The target is a bacterial 5-keto-D-gluconate 5-reductase, possibly a single domain of it. Its site consists of a strand available for backbone pairing, flanked by largely hydrophobic helical surfaces and several loops.

Target sequence: MANNHGYQFKISFMMSQEAGKVMKEQQSGGKIINIASVAGQVALRTGVVYATTKAALMQMTKVLAMEWGQYGINVNSIGPWYFKTPMTEKLLADEAYVEDILAVTPLKRIGELPELIGPVVFLSSDAGNYVTGQTLFVDGGMTIHGF

Starting minibinder, 71 residues: MKKYAFLSDEDDEFDELEGKLSKEAQEFVKKLRKSVKRELKELGIKADVSVAFEVDEDGVELSLFIKRKKN

Computed backbone of the complex, before any changes:
Amino acid sequence: MANNHGYQFKISFMMSQEAGKVMKEQQSGGKIINIASVAGQVALRTGVVYATTKAALMQMTKVLAMEWGQYGINVNSIGPWYFKTPMTEKLLADEAYVEDILAVTPLKRIGELPELIGPVVFLSSDAGNYVTGQTLFVDGGMTIHGF
Amino acid sequence: MKKYAFLSDEDDEFDELEGKLSKEAQEFVKKLRKSVKRELKELGIKADVSVAFEVDEDGVELSLFIKRKKN
């Protein structure tokens, strides 16, 4: 591996710190939402580098929430499973791959983009003001599927 | 192979030196930011919504930063 673990998520890490610094200096408060993955919570065939990077992002979320809560800054993560997006269109055209996804997804369907946007809006709105340091898995139940 | 975008109310930035994000990634990032901003407005919240997005050989990184505008 060419880079260490901290280096693998540098844009989210760097931009979260920069955004938090600006919010603190302007005394504006704010919301930071990092997109992790179910791979940060459960073992998948995505590989160890991706999984540990996403797990580290979830831990970074906790630390920044603790440090910046006093400034009215919430820091949370969302852990998505599969969603229909322009970026996943070709991948989800593979019927065998979709069958594998659905086999471990209690809701038995792929998420739709509005279903990812809603949790982001919840965390960004006044309804989310007391939620910080958390990862919300938006995954059709995948991460709690025992067998 | 790193490609990124940063979208905010003040500017949009794409890495011109290494080539641009795919059309699909650009569409996703723009739609995400626009939809979040629109839905917050429907809740009576005027906010600056910034999105940082990066794709590389190891995966995708995405973060949103929301700062409320004064009423």
């Amino acid at each position: 591996m060419a880079n260490n673990h901290g280096y693998q998520f540098k844009i989210s890490f760097m931009m979260s710190q920069e955004a938090g610094k600006v919010m603190k200096e302007q005394q504006s408060g704010g919301k930071i939402i990092n997109i992790a993955s179910v791979a940060g919570q459960v073992a998948l065939r995505t590989g160890v580098v991706y999984a540990t990077t996403k797990a580290a992002l979830m831990q970074m979320t906790k630390v920044l929430a603790m440090e910046w809560g006093q400034y009215g800054i919430n820091v949370n993560s969302i852990g998505p499973w599969y969603f229909k997006t322009p970026m996943t269109e070709k991948l989800l055209a593979d019927e065998a791959y979709v069958e594998d996804i659905l086999a471990v997804t209690p809701l038995k369907r792929i998420g739709e983009l509005p279903e990812l946007i809603g949790p982001v809006v919840f965390l960004s709105s006044d309804a989310g003001n007391y939620v910080t340091g958390q990862t919300l898995f938006v995954d059709g139940g995948m991460t709690i599927h025992g067998f | 192979m790193k490609k990124y975008a940063f979208l905010s109310d003040e500017d949009d930035e794409f890495d011109e030196l290494e080539g641009k994000l795919s059309k699909e990634a650009q569409e996703f990032v723009k739609k995400l930011r626009k939809s979040v901003k629109r839905e917050l407005k429907e809740l009576g919240i005027k906010a600056d919504v910034s999105v940082a997005f990066e794709v590389d050989e190891d995966g995708v990184e995405l973060s949103l930063f929301i700062k409320r505008k004064k009423n």

The binder's fourth strand pairs with target Lys31, Ile33 and Ile35, while its first helix lies against target Pro86, Met87 and the stretch from Leu113 to Ser125. All structures and binding outcomes here are computed, not measured.

## Trial 1

The mutations are p.Val36Leu + p.Glu61Ser + p.Arg68Gln. Helix residue Val36 touches target Val120; on the fourth strand, Glu61 hydrogen-bonds to the backbone of target Ile11 and Ser12, and Arg68 forms a salt bridge with target Asp126. The set leaves the predicted hold looser than at the start. Leu36 adds target Val121, but Ser61 makes little contact and Gln68 keeps only a hydrogen bond, so weaker polar anchoring may be responsible.

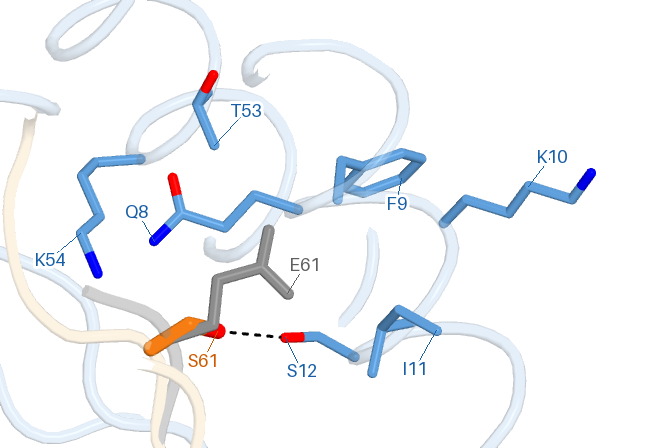
Binder p.Glu61Ser near target Ile11, Ser12 and Lys54, with the old side chain gray, the new one orange and target residues blue. Throughout, dashed lines are the polar contacts of just the one model drawn; some don't hold up in repeat predictions, and the text doesn't count them.

## Trial 2

In p.Phe28His + p.Leu32Tyr + p.Ser63His, helix residue Phe28 starts against target Thr85, Met87 and Leu113, Leu32 grazes target Ile117, and strand residue Ser63 hydrogen-bonds to target Ser12 and Asn34. Should these be adopted, the target is expected to be held far more weakly. No reliable pose emerges; lost hydrophobic packing and crowding are both possibilities.

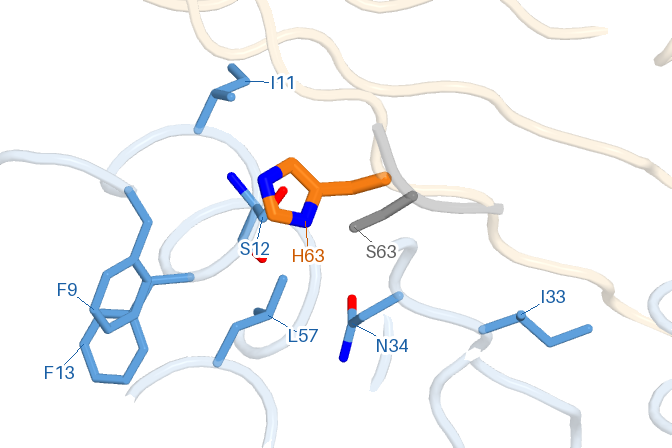
Binder p.Ser63His, overlaid on the earlier pose, near target Ser12 and Asn34.

## Trial 3

The mutation p.Val60Trp enlarges a fourth-strand residue whose backbone hydrogen-bonds to target Lys54. With it, the modelled complex seems about as tightly bound. Trp60 keeps that bond and reaches target Ile35, apparently to little effect. The start remains the running best.

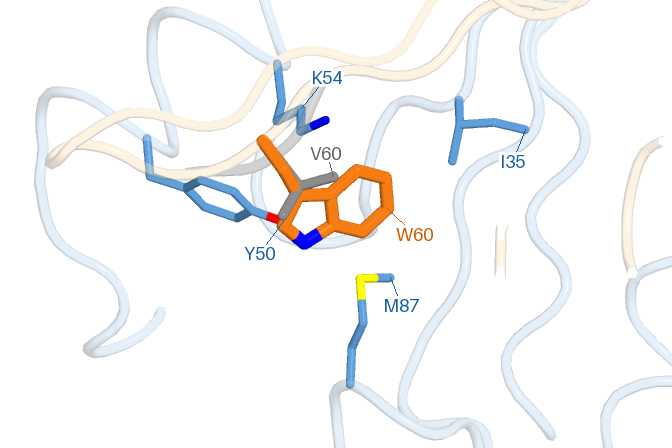
Binder p.Val60Trp with target Ile35, Tyr50, Lys54 and Met87.

## Trial 4

Next is p.Tyr4Arg + p.Gly59Asp + p.Val60Gln. First-strand Tyr4 has no persistent contact, Gly59 brushes target Tyr50, and Val60 bonds through its backbone to target Lys54. The combination is predicted to be favorable for binding and becomes the running best.

Arg4 hydrogen-bonds to the backbone of target Phe9 and touches Ile11. Asp59 forms salt bridges with target Lys10 and Lys54, while Gln60 keeps the backbone bond. The added polar contacts plausibly help, though no mutation is isolated.

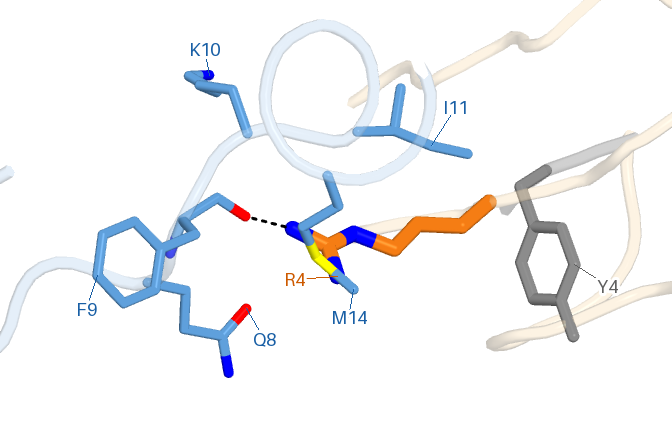
Binder p.Tyr4Arg with target Phe9, Lys10 and Ile11.

## Trial 5

The set p.Leu40Ile + p.Glu54Lys + p.Ile66Arg spans the helix and two strands. Leu40 rests on target Ser124 and Ser125, Glu54 pairs with target Lys10 and contacts Ile11, and Ile66 meets target Lys31 and Ser124. It renders the binder far less potent in predicted binding. The pose is uncertain, but new positive charges near target lysines could cause repulsion.

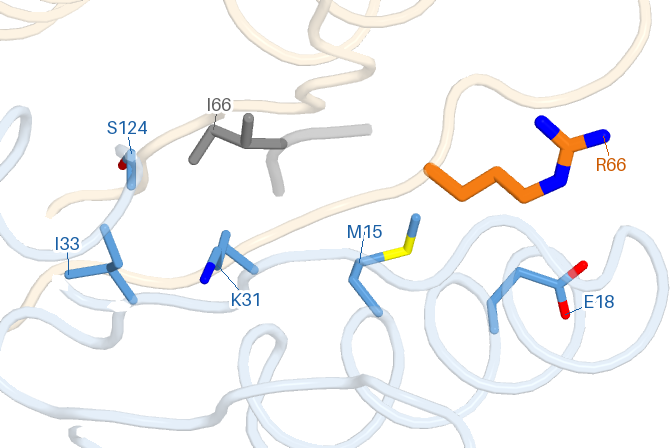
Binder p.Ile66Arg, overlaid on the earlier pose, near target Lys31 and Ser124.

## Trial 6

Before p.Val29Met + p.Phe53Leu + p.Leu64Val, helix residue Val29 has no regular partner, third-strand Phe53 touches target Met87, and fourth-strand Leu64 lies against target Ile33 and Ile35. Flag on this set: possible no-op for predicted affinity. Met29 stays uninvolved, Leu53 still meets target Met87, and Val64 loses packing but retains backbone pairing with target Ile33, which may matter more.

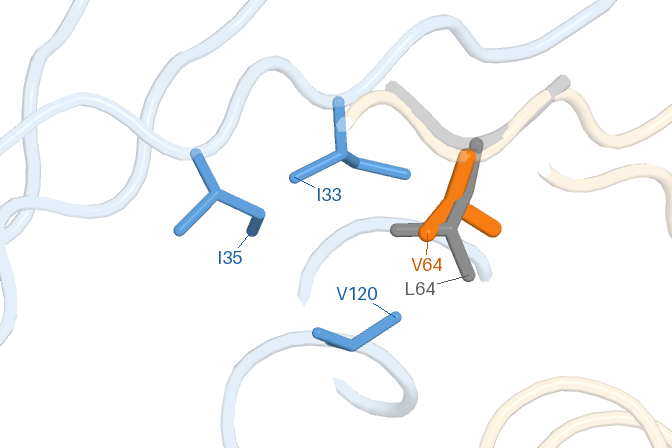
Binder p.Leu64Val with target Ile33, Ile35 and Val120.

## Trial 7

Alone, p.Glu61Leu replaces an acid that touches target Lys10 and hydrogen-bonds to Ser12. It leaves the computed hold looser than that of the running best. Leu61 meets target Ile35 instead, and binder Glu54 loses its salt bridge to target Lys10. Hydrophobic contact seems a poor substitute for this polar network.

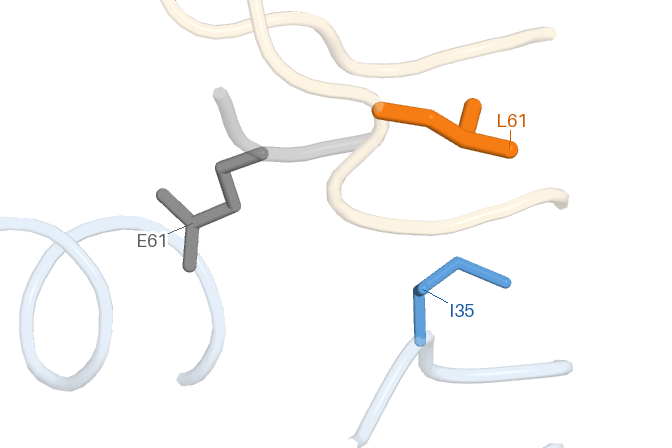
Binder p.Glu61Leu near target Ile35, with the old binder overlaid on the new pose.

## Trial 8

In p.Arg4Ile + p.Glu24Val + p.Glu61Asp, the outgoing Arg4 contacts target Phe9 and Ile11, helix residue Glu24 target Pro86 and Met87, and Glu61 target Lys10 and Ser12. Should these be adopted, the target is predicted to be held more weakly. Asp61 keeps its partners, but Ile4 loses the bond to target Phe9 and Val24 loses target Met87. Several small losses may add up.

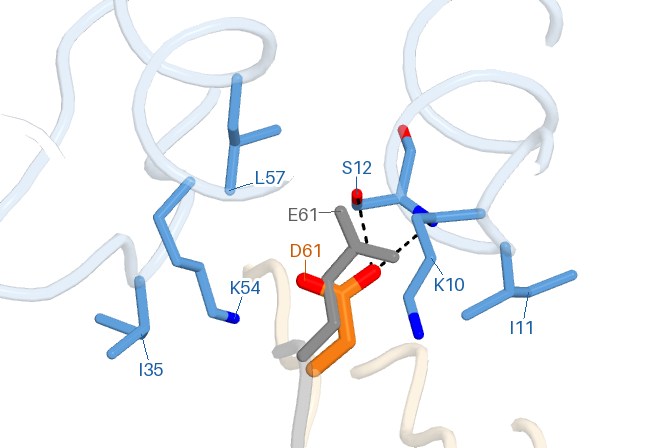
Binder p.Glu61Asp with target Lys10, Ile11 and Ser12.

## Trial 9

The mutations are p.Lys2Leu + p.Leu40Thr + p.Gln60Val. Loop residue Lys2 hydrogen-bonds to target Gln8, Leu40 covers target Ser124 and Ser125, and the Gln60 backbone bonds to target Lys54. With these changes, the modelled complex seems far more loosely bound. There is no dependable pose, but Val60 was tolerated at the start, so suspicion falls more on the other two.

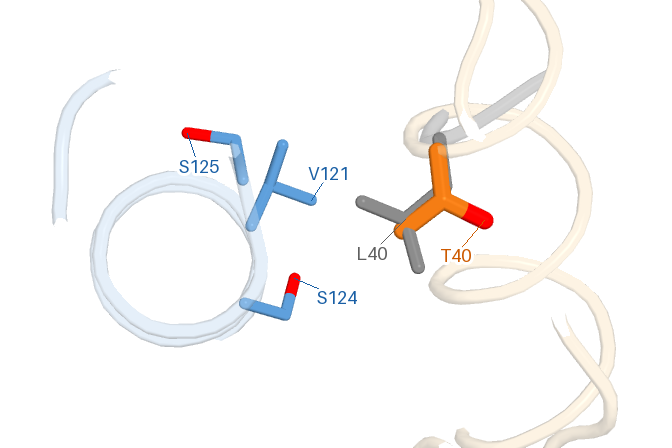
Binder p.Leu40Thr with target Val121, Ser124 and Ser125.

## Trial 10

The set p.Ser35Leu + p.Glu39Arg + p.Phe53Trp alters residues touching target Ile117, Val121 and Met87, respectively. It is computed to be unfavorable for binding. Both helix positions keep their partners, but Trp53 only skims target Ile11 and Met87, and binder Glu27 and Phe28 lose target Pro86. Added bulk may unsettle the helix's seating.

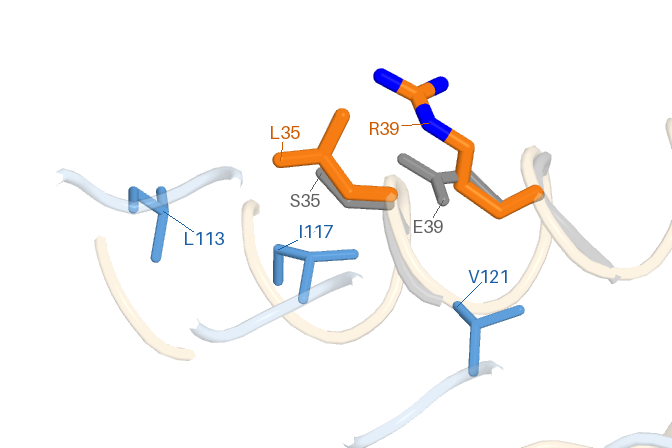
Binder p.Ser35Leu + p.Glu39Arg with target Leu113, Ile117 and Val121.

## Trial 11

On the binder helix, p.Lys31Ile replaces a lysine lying against target Leu113. It renders the binder more potent in predicted binding and joins the running best. Ile31 only grazes target Pro86 and Leu113, so contacts do not explain the gain. Removing a charge beside a hydrophobic patch may help.

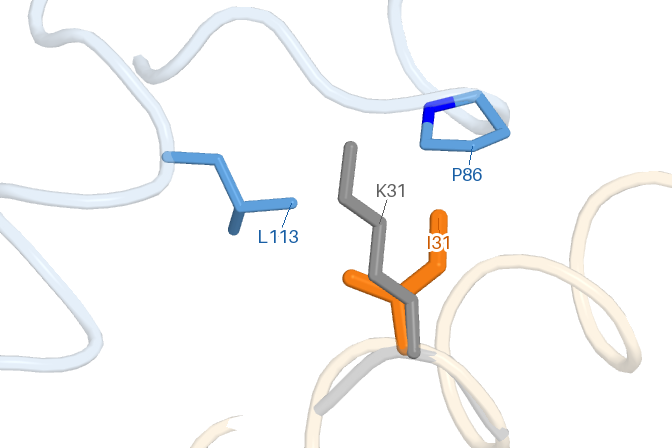
Binder p.Lys31Ile with target Pro86 and Leu113.

## Trial 12

Before p.Ser50Asp + p.Gln60Trp + p.Glu61Leu, third-strand Ser50 has no lasting contact, Gln60 bonds to target Lys54, and Glu61 engages target Lys10 and Ser12. Flag on this set: possible loss of predicted affinity. Asp50 remains uninvolved, Trp60 reaches target Ile35 and Met87, and Leu61 shifts to target Thr53 and Lys54. As in trial 7, losing the glutamate is a likely cost.

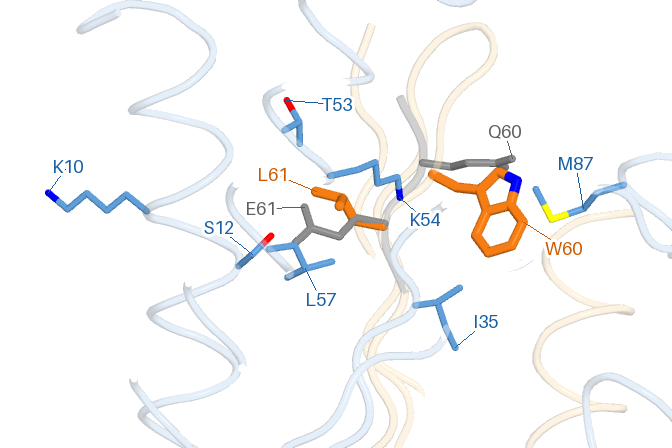
Binder p.Gln60Trp + p.Glu61Leu with target Lys10, Ser12, Ile35, Lys54 and Met87.

## Trial 13

The mutation p.Leu32Val shortens a helix residue in faint contact with target Ile117. It leaves the predicted hold much as it was. Val32 settles against target Ile117 while binder Ser63 loses its bond to target Ser12, perhaps an even trade. The running best stands.

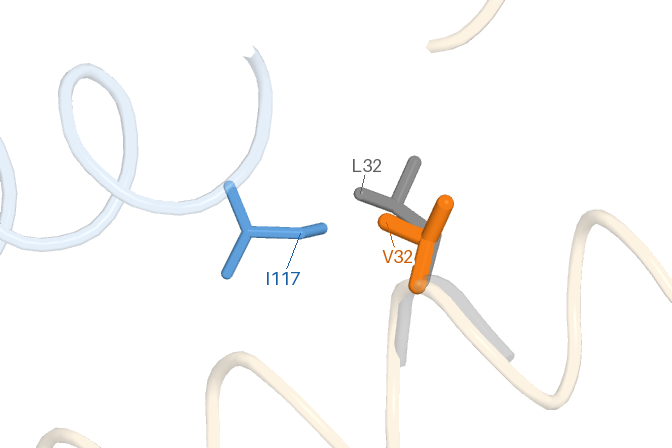
Binder p.Leu32Val with target Ile117.

## Trial 14

Here p.Leu64Val alone trims a side chain touching target Ile33, Ile35 and Val120. Should it be adopted, the target is expected to be held about equally tightly. Val64 gives up that packing but keeps its backbone pairing, again suggesting that leucine's extra reach is dispensable. The running best is unchanged.

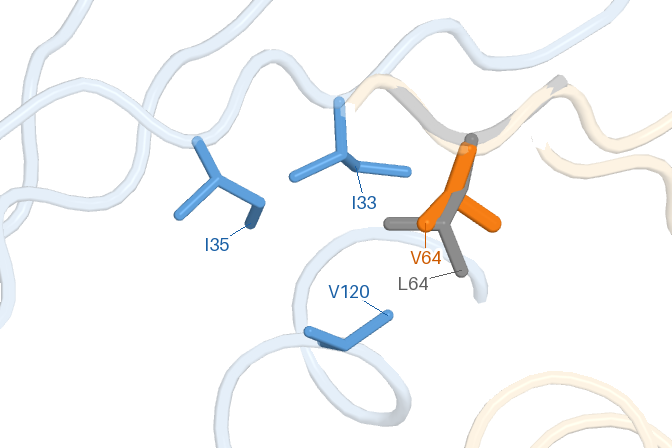
Binder p.Leu64Val beside target Ile33, Ile35 and Val120.

## Trial 15

The combination p.Leu32Val + p.Gln60Trp + p.Leu64Val revisits Leu32 near target Ile117, Gln60 at target Lys54, and Leu64 on target Ile33, Ile35 and Val120. With it, the modelled complex seems more tightly bound, and all three mutations are carried forward.

Val32 contacts target Ile117, and Val64 target Val120. Trp60 lies against target Ile35, Ser37 and Met87 and pairs backbones with Ser37, although binder Asp59 loses its salt bridge to target Lys10. Each new residue made little difference alone (Trp60 in the starting design), so the smaller valines may let the strand settle and extend its pairing.

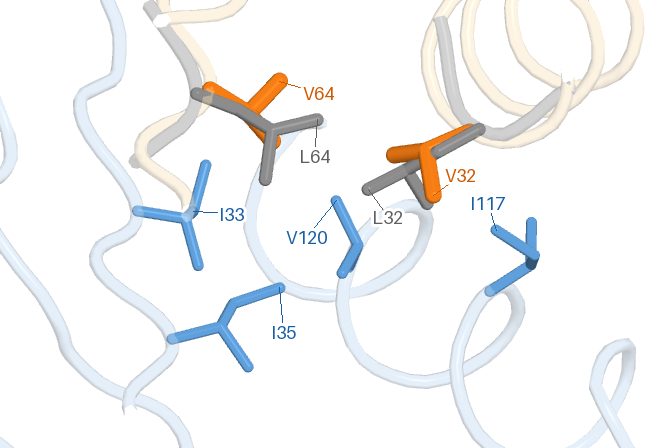
Binder p.Leu32Val + p.Leu64Val with target Ile33, Ile35, Ile117 and Val120.

## Trial 16

The set p.Arg4Met + p.Phe53Ile + p.Trp60Ala replaces Arg4 at target Phe9 and Ile11, Phe53 at target Met87, and Trp60 at target Ile35, Ser37 and Met87. It is predicted to be roughly neutral for binding and is not kept. Met4 loses the hydrogen bond and Ile53 makes scant contact, but Ala60 pairs with the backbone of target Ser37 and Val38. That pairing may offset the lost side-chain contacts.

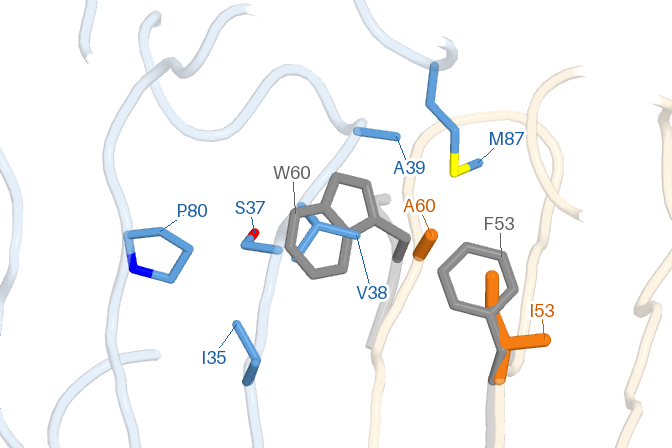
Binder p.Phe53Ile + p.Trp60Ala with target Ile35, Ser37, Val38 and Met87.

## Trial 17

On the fourth strand, p.Phe65Trp enlarges a ring seated among target Met15, Ser16, Ala19 and Ile32. It renders the binder far less potent in predicted binding. Trp65 keeps all but target Ser16, and binder Arg4 loses its bond to target Phe9. These modest changes hardly explain so large a drop, though the indole may fit the pocket poorly.

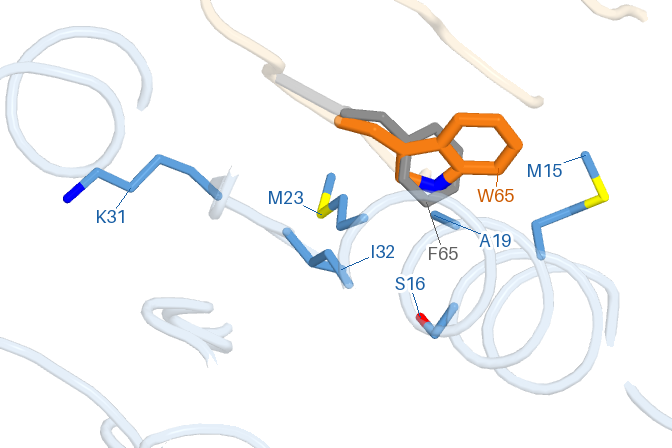
Binder p.Phe65Trp with target Met15, Ser16, Ala19 and Ile32.

## The resulting design

The overall best comes from trial 15 and is predicted to bind far better than the start. It carries p.Tyr4Arg + p.Lys31Ile + p.Leu32Val + p.Gly59Asp + p.Val60Trp + p.Leu64Val.

Final sequence: MKKRAFLSDEDDEFDELEGKLSKEAQEFVKIVRKSVKRELKELGIKADVSVAFEVDEDDWELSVFIKRKKN

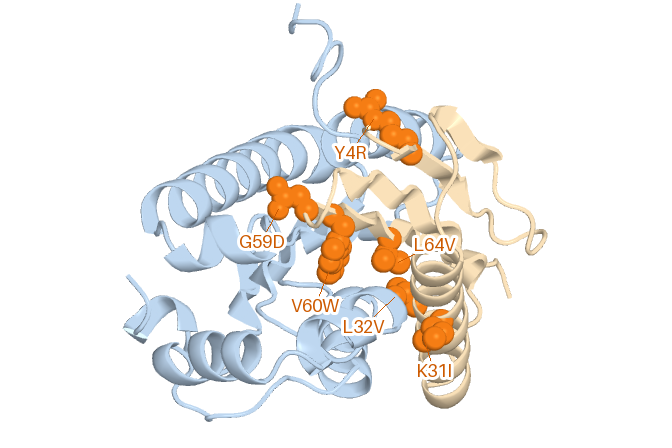
The whole final complex, with the target pale blue, the binder pale orange and side chains differing from the start as orange spheres.

The predictions favor a binder strand whose positions 60, 62, 64 and 66 pair with target Ser37, Ile35, Ile33 and Lys31. Along it, single mutations support glutamate at 61, beside target Lys10 and Ser12, and phenylalanine at 65, against target Met15 and Ala19. Binder positions 60 and 64 tolerate different sizes, with Trp60, Val64 and Val32 helping as a group. On the binder helix, isoleucine is favored over lysine at 31.

Less directly, grouped mutations support keeping binder Phe28 and Leu40 for packing, small polar Ser63, acidic Glu54 and Asp59, and arginine at 4 and 68. The predictions argue against leucine at 61, tryptophan at 65 and, more tentatively, positive charges at binder positions 54 and 66, which face target lysines.